# Designing a minibinder for a PepSY-like protein

The target is the PepSY-like domain-containing protein from Alistipes putredinis.

Target sequence: MVIKTLDELAVTYKVVFADGTQVKFRRNGMWREIKSRSRAVPSAVVPAQIADYVARNFPGTFLVGIEHTCREWEVKLNNTIELTFDDKRFALKEYDD

Starting minibinder: QYFVEASDGLEVRFEEIDGNLFLVITDPETGNRIVLNGAILLAFLAEADGTTTMTIESEDERLTRTIVRDGDDIRVEVERLQ

Predicted complex (target, then binder):
Amino acid sequence: MVIKTLDELAVTYKVVFADGTQVKFRRNGMWREIKSRSRAVPSAVVPAQIADYVARNFPGTFLVGIEHTCREWEVKLNNTIELTFDDKRFALKEYDD
Amino acid sequence: QYFVEASDGLEVRFEEIDGNLFLVITDPETGNRIVLNGAILLAFLAEADGTTTMTIESEDERLTRTIVRDGDDIRVEVERLQ
């Protein structure tokens, strides 16, 4: 049911750091989205497959946003490019400038 | 080492469930609970020099938390916002 899926994507907590970085959490305490103004998303939360793809294809960039849904990973780079990967195989699904 | 302090009647602890660390903040008067995955907090602490402040927002509460990294020690202080 589409409506129930949207409810599971709902953000329950938002944490705002002094530098403006935001982390949005689901009700179970797991993070859903990290968005920064200027600093890189911590490497510990980025899947190695995504980090490797970015290093190979966009050298010299870093992530300023990452979101994990039940089906996808979405990342935003500091050069404004957005990438969407499949959740299970990390196949690139979408490339947006 | 993780050290946790709370004020304004809050109960705060780290809790490990299936190998995952969580920060749990409970208001015993209302029963409201805030649960945050500790790995993301530690990831931000690894990049911080000194004190990092963050604001936690939910439907029912606004809290502030000061995270202080001092070498190997991490101190988390939690208090209510107005």

Every structure and every effect on binding here is a computer prediction, not a measurement.

## The strand edges and the helix

Problem: What does V35E+T55N+E57S, on binder strands 4 and 5, do to the starting design?

Solution: Predicted stability is about the same, so the start remains the incumbent, the design each new candidate builds on. Positions 55 and 57 keep their backbone hydrogen bonds to target V16 and K14, bonds that need no particular side chain. Binder E35 only grazes the target, and binder R33 loses its hydrogen bond to target Y13.

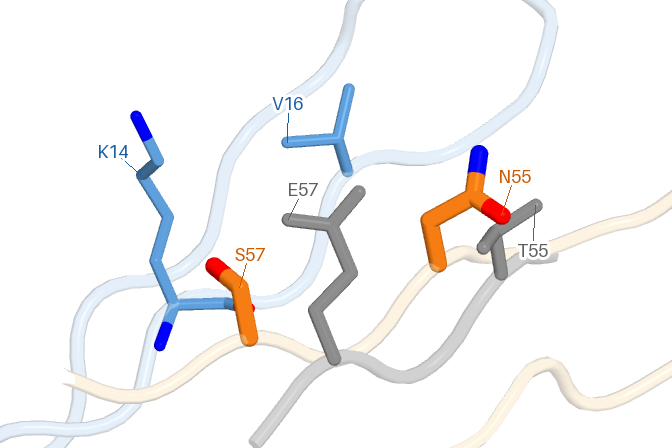
E57S and T55N beside target K14 and V16, with old side chains in gray, new ones in orange and target residues in blue. Each close-up shows one of several predicted models, with close polar atoms joined by dashes; the text goes by what most predictions agree on, which may be fewer bonds.

Problem: How does F44L+T53V+V68T, spanning the helix and strands 5 and 6, fare?

Solution: It makes little predicted difference and is dropped. The smaller binder L44 loses target V23 but keeps F17, T21, R39 and P42, adding a backbone hydrogen bond to R39. Binder V53 still pairs with target A18, binder I56 loses target V15, and position 68 has no lasting contact.

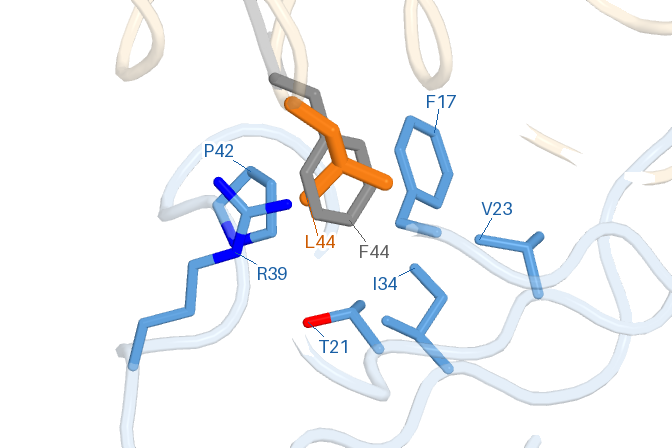
F44L among target F17, T21, V23, R39 and P42.

Problem: What about F44M+E47A+T55I+I67M, in the same helix and strands?

Solution: This candidate is predicted to stabilize the complex and becomes the incumbent. Binder M44 keeps target F17, T21 and P42 while giving up V23 and R39. Binder A47 forms a backbone hydrogen bond to target R39, which glutamate only brushed, and binder I40 picks up target V23. Binder I55, a good strand former, keeps its bond to target V16, while position 67 stays off the interface. Flexible methionine may help the helix settle, but no mutation can be credited alone.

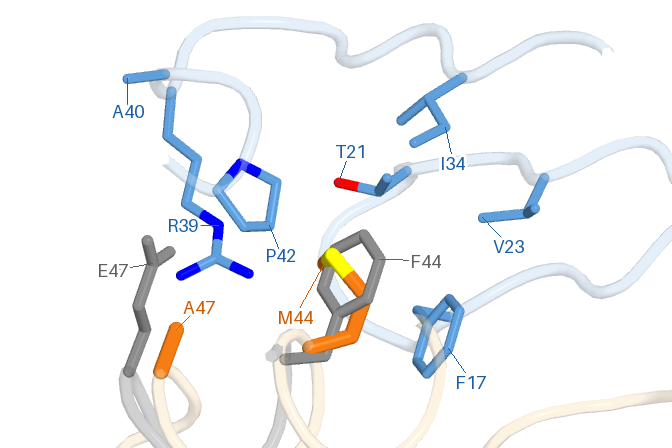
F44M and E47A with target F17, T21, V23, R39 and P42.

Problem: Does F22M, on binder strand 3, change anything?

Solution: The prediction hardly moves, and the incumbent stays. Methionine, also hydrophobic, rests on target G29 where phenylalanine met M30. Binder L41 and L45 gain target V15 and F17 respectively, while binder I40 loses target V23.

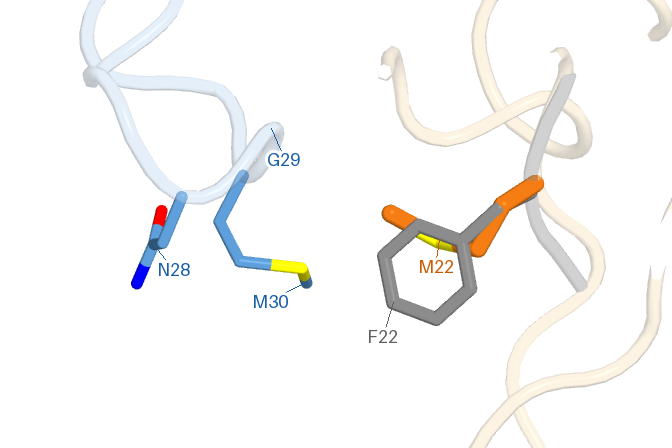
F22M near target N28, G29 and M30.

Problem: What follows from N32E+N37H+L41F, on strand 4 and the helix?

Solution: The set is predicted to be neutral and is not kept. Binder F41 reaches target V15 and F17 as well as F25. Binder H37 holds target G29 and M30 as asparagine did, and position 32 makes no steady contact. Losses elsewhere may offset the ring's gains: binder F22, R33 and I40 part from target M30, Y13 and W31 respectively.

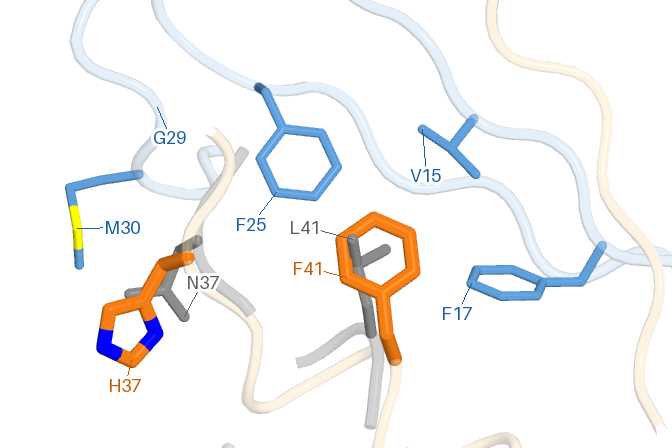
N37H and L41F with target V15, F17, F25, G29 and M30.

Problem: What is the effect of G38M in the binder's helix?

Solution: It is predicted to stabilize the complex and joins the incumbent. Neither residue has a lasting target contact, though binder V35 now rests on target G29. Methionine favors helices much more than glycine does, so a steadier helix is a plausible explanation.

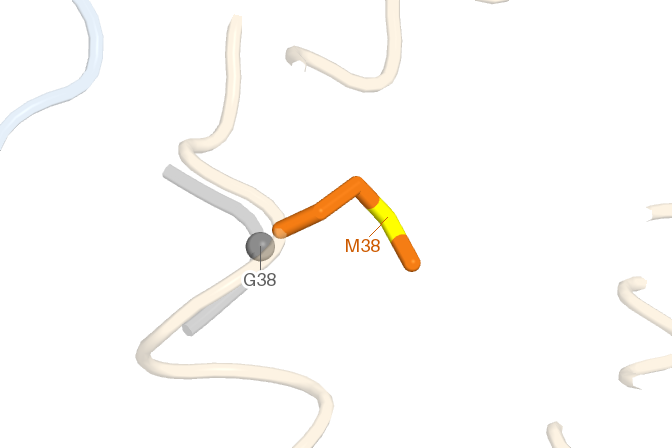
G38M, with no target residue close enough to draw.

Problem: How does strand 3 respond to F22H?

Solution: Histidine is predicted to destabilize the complex, so binder F22 stays. In this incumbent phenylalanine covers target G29 and M30, whereas histidine keeps only G29. Methionine also lost M30, with no clear cost, which suggests that histidine's polarity matters more than the missing contact.

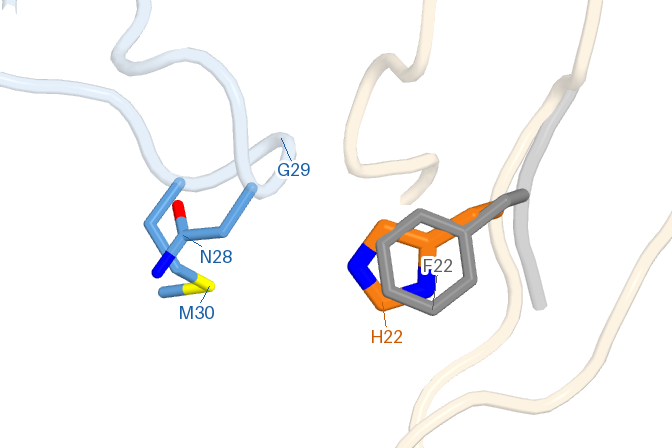
F22H near target N28, G29 and M30.

## The face of the target's sheet

Problem: What happens with L41W in the helix?

Solution: This mutation is predicted to destabilize the complex severely and is discarded. Binder L41 only skims target F17 and F25. With tryptophan the binder cannot be placed reliably, so there are no new contacts to read. Since phenylalanine was tolerated, the double ring may simply be too large.

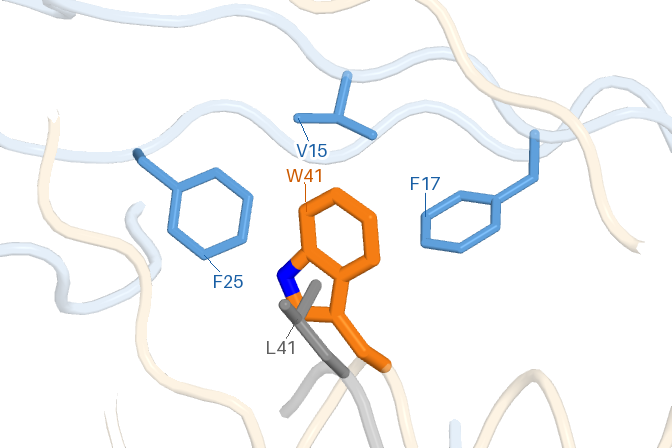
L41W with target V15, F17 and F25.

Problem: Where does I34V+V35M+L36R+M54W, on strands 4 and 5, lead?

Solution: Strong destabilization is predicted, and the incumbent stands. Binder V34 loses target Y13, binder M35 only grazes target N28 and G29, and binder E57 loses its backbone bond to target K14. Binder R36 keeps target V15 and F25 but brings a charge to that hydrophobic surface, while the bulky binder W54 lies on target V15 and F17, as methionine did. Buried charge and crowding are both possible causes.

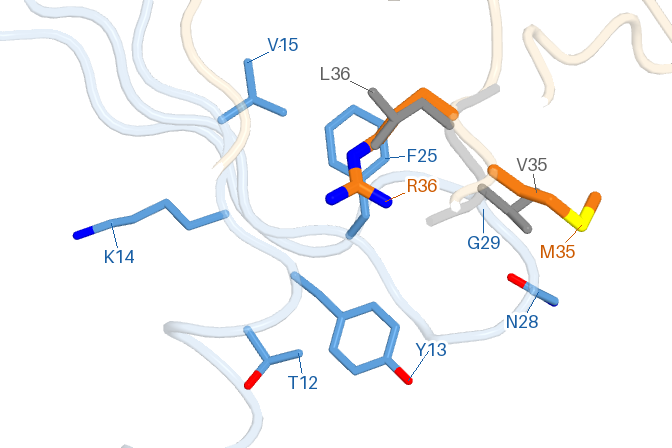
L36R and V35M with target Y13, V15, F25, N28 and G29.

Problem: What does I40V do in the helix?

Solution: Modelled stability is essentially unchanged, and isoleucine stays. Valine keeps target V23, F25 and W31, trading target I34 for V45. This hydrophobic patch seems to accept either branched side chain.

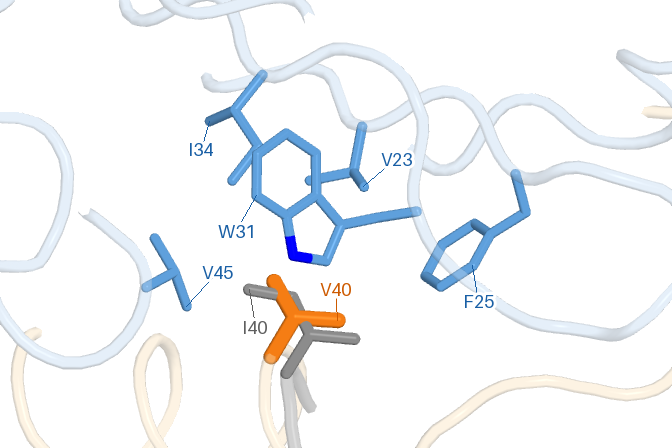
I40V among target V23, F25, W31, I34 and V45.

## The target's loops and neighboring strands

Problem: How does N37H+E61H+R65M, on strands 4 and 6, compare with the incumbent?

Solution: It is predicted to stabilize the complex greatly, and all three mutations carry forward. Like asparagine, binder H37 bonds to the backbone of target G29 and leans on M30. Positions 61 and 65 have no steady target contact. Binder V35 gains target N28, and binder I40 loses target I34. These contacts do not explain so large a gain, and N37H earlier appeared in a neutral candidate.

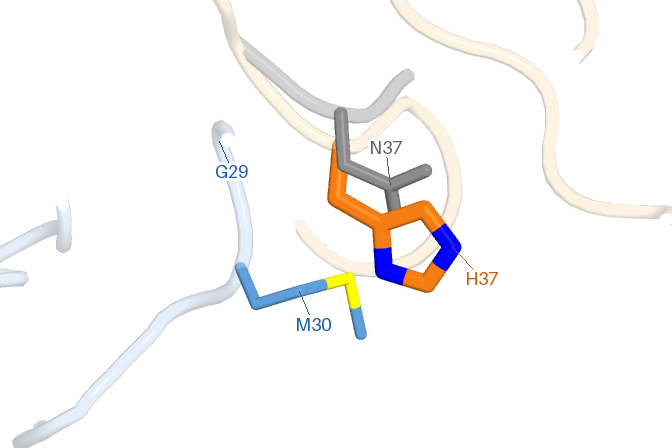
N37H beside target G29 and M30.

Problem: What comes of S7A+A48N+T64S, in a loop, the helix and strand 6?

Solution: The prediction is a near tie, leaving the incumbent in place. Binder N48 hydrogen-bonds to target R39, which alanine hardly reached, and the other sites stay off the interface. The new bond may do little more than replace bonds to water.

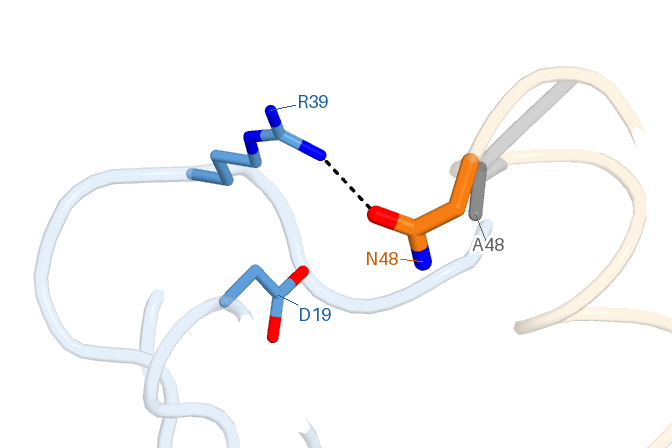
A48N with target D19 and R39.

Problem: What about I34V+L36V+L41I+I56N, across strands 4 and 5 and the helix?

Solution: The candidate is predicted to destabilize the complex sharply and is rejected. Binder V36 keeps target F25 but loses Y13, and polar binder N56 only brushes target V15, where isoleucine sat firmly. Binder A43 also loses target P42. Binder V34 still meets target Y13, and position 41 still grazes target F17. Thinner hydrophobic cover over the sheet is a likely cause.

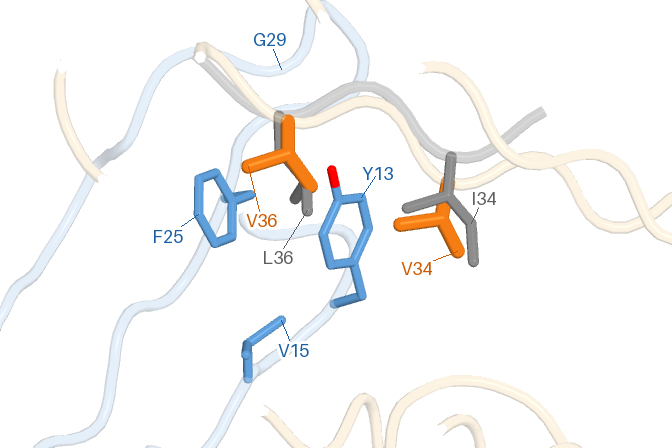
L36V and I34V with target Y13, V15, F25 and G29.

Problem: How does H37K+A43K+I55L+E57F, in those same strands and helix, turn out?

Solution: Together these mutations are predicted to destabilize the complex, so none is kept. Positions 37, 55 and 57 retain their backbone bonds, and binder F57 adds contact with target V16. However, position 43 shifts from target P42 to A44 and V45, and binder A47 loses its bond to target R39. The long, charged lysine at 43 may unseat the helix.

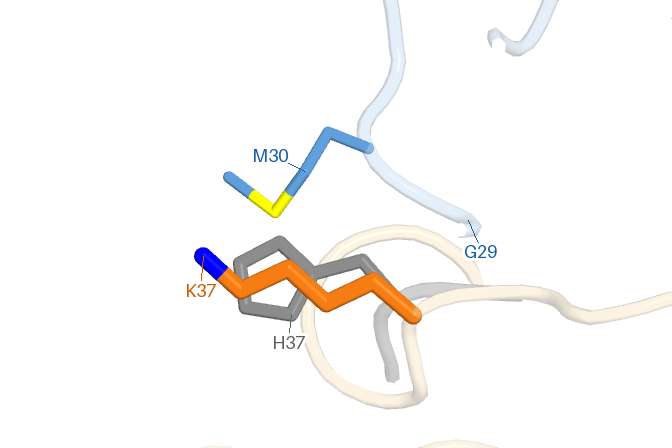
H37K beside target G29 and M30.

## The helix face and the periphery

Problem: What does the helix mutation L41F do on its own?

Solution: Computed stability stays level, and leucine remains. The ring lies against target V15, F17 and F25, whereas leucine just brushes F17, and binder V35 loses target N28. More contact need not mean a better design.

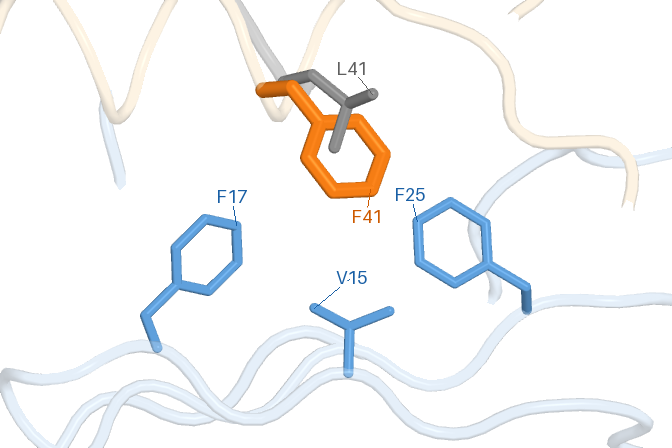
L41F with target V15, F17 and F25.

Problem: How does F22Y+M44Y+E57D, on strand 3, the helix and strand 5, perform?

Solution: It is predicted to destabilize the complex and is set aside. All three positions keep their target partners, and binder I40 merely trades target V45 for I34, so contacts explain little. The tyrosine hydroxyls may sit poorly on hydrophobic surfaces, or aspartate, a poor strand former, may weaken strand 5.

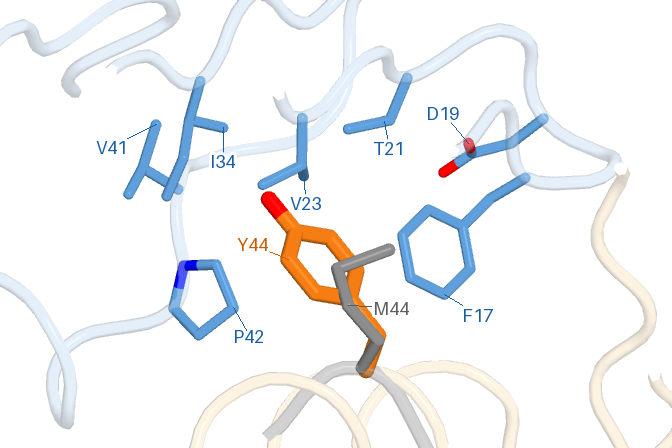
M44Y among target F17, D19, T21, V23 and P42.

Problem: Does T64S alone, on strand 6, matter?

Solution: No real change is predicted, and the incumbent holds. Neither threonine nor serine engages the target.

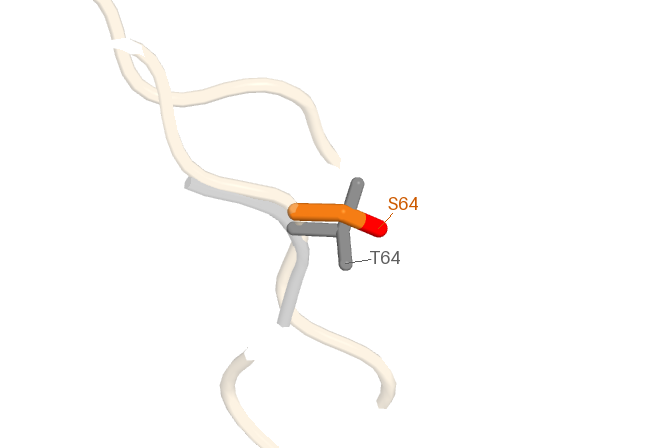
T64S, with no target residue near enough to show.

Problem: What does Y2F+F3H+D8P+N20H do in strand 1, a loop and strand 3?

Solution: The complex is predicted to be about as stable as before, so the mutations are left out. None of these positions holds a target contact before or after.

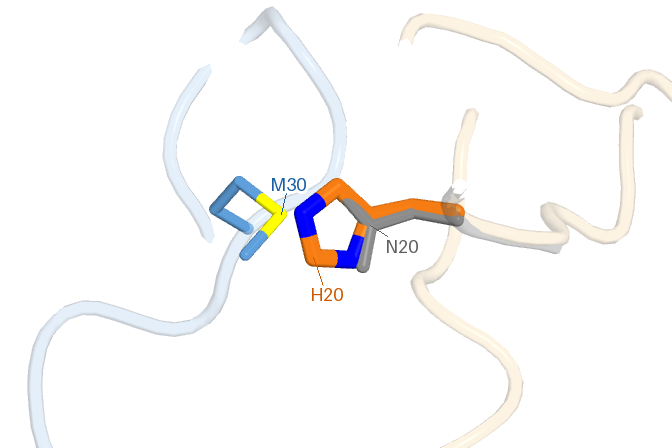
N20H near target M30.

## What this target wants from a binder

The best design carries N37H+G38M+F44M+E47A+T55I+E61H+R65M+I67M. Together these are predicted to stabilize the complex greatly relative to the start, with a confidently modelled interface.

Final minibinder: QYFVEASDGLEVRFEEIDGNLFLVITDPETGNRIVLHMAILLAMLAAADGTTTMIIESEDHRLTMTMVRDGDDIRVEVERLQ

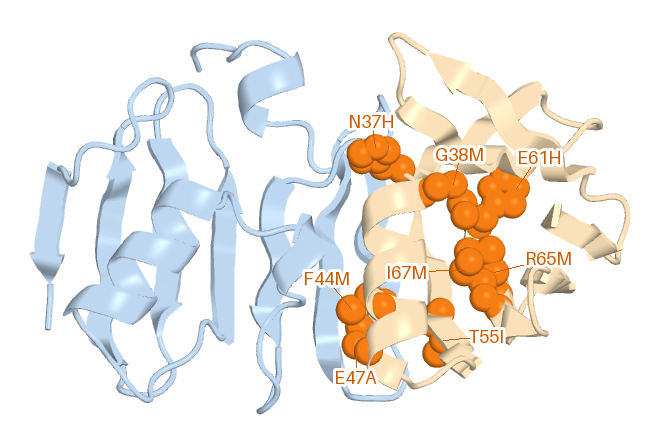
The final complex, with the target in pale blue, the binder in pale orange and side chains that differ from the start as orange spheres.

The predictions favor backbone pairing of binder positions 53, 55 and 57 with target A18, V16 and K14, and of position 37 with target G29. These bonds survive varied side chains, though keeping them does not guarantee a good outcome.

Over the target's sheet, they favor medium-sized hydrophobic residues: binder I34, L36, M54 and I56 against target Y13, V15, F17 and F25. Position 22 does best with phenylalanine or methionine beside the target's G29 and M30.

In the helix, the preferred pattern is isoleucine or valine at 40 against target V23, F25 and W31, leucine or phenylalanine at 41, and methionine over glycine at 38. Binder A43, M44 and A47 suit the region around target F17, R39 and P42, although those positions change only in groups.

The predictions argue against tryptophan at 41 and histidine at 22. With less certainty, because the mutations come bundled, they also disfavor charge or shortening at 36, shortening at 34, bulk at 54, polarity at 56, lysine at 43 and tyrosine at 22 or 44.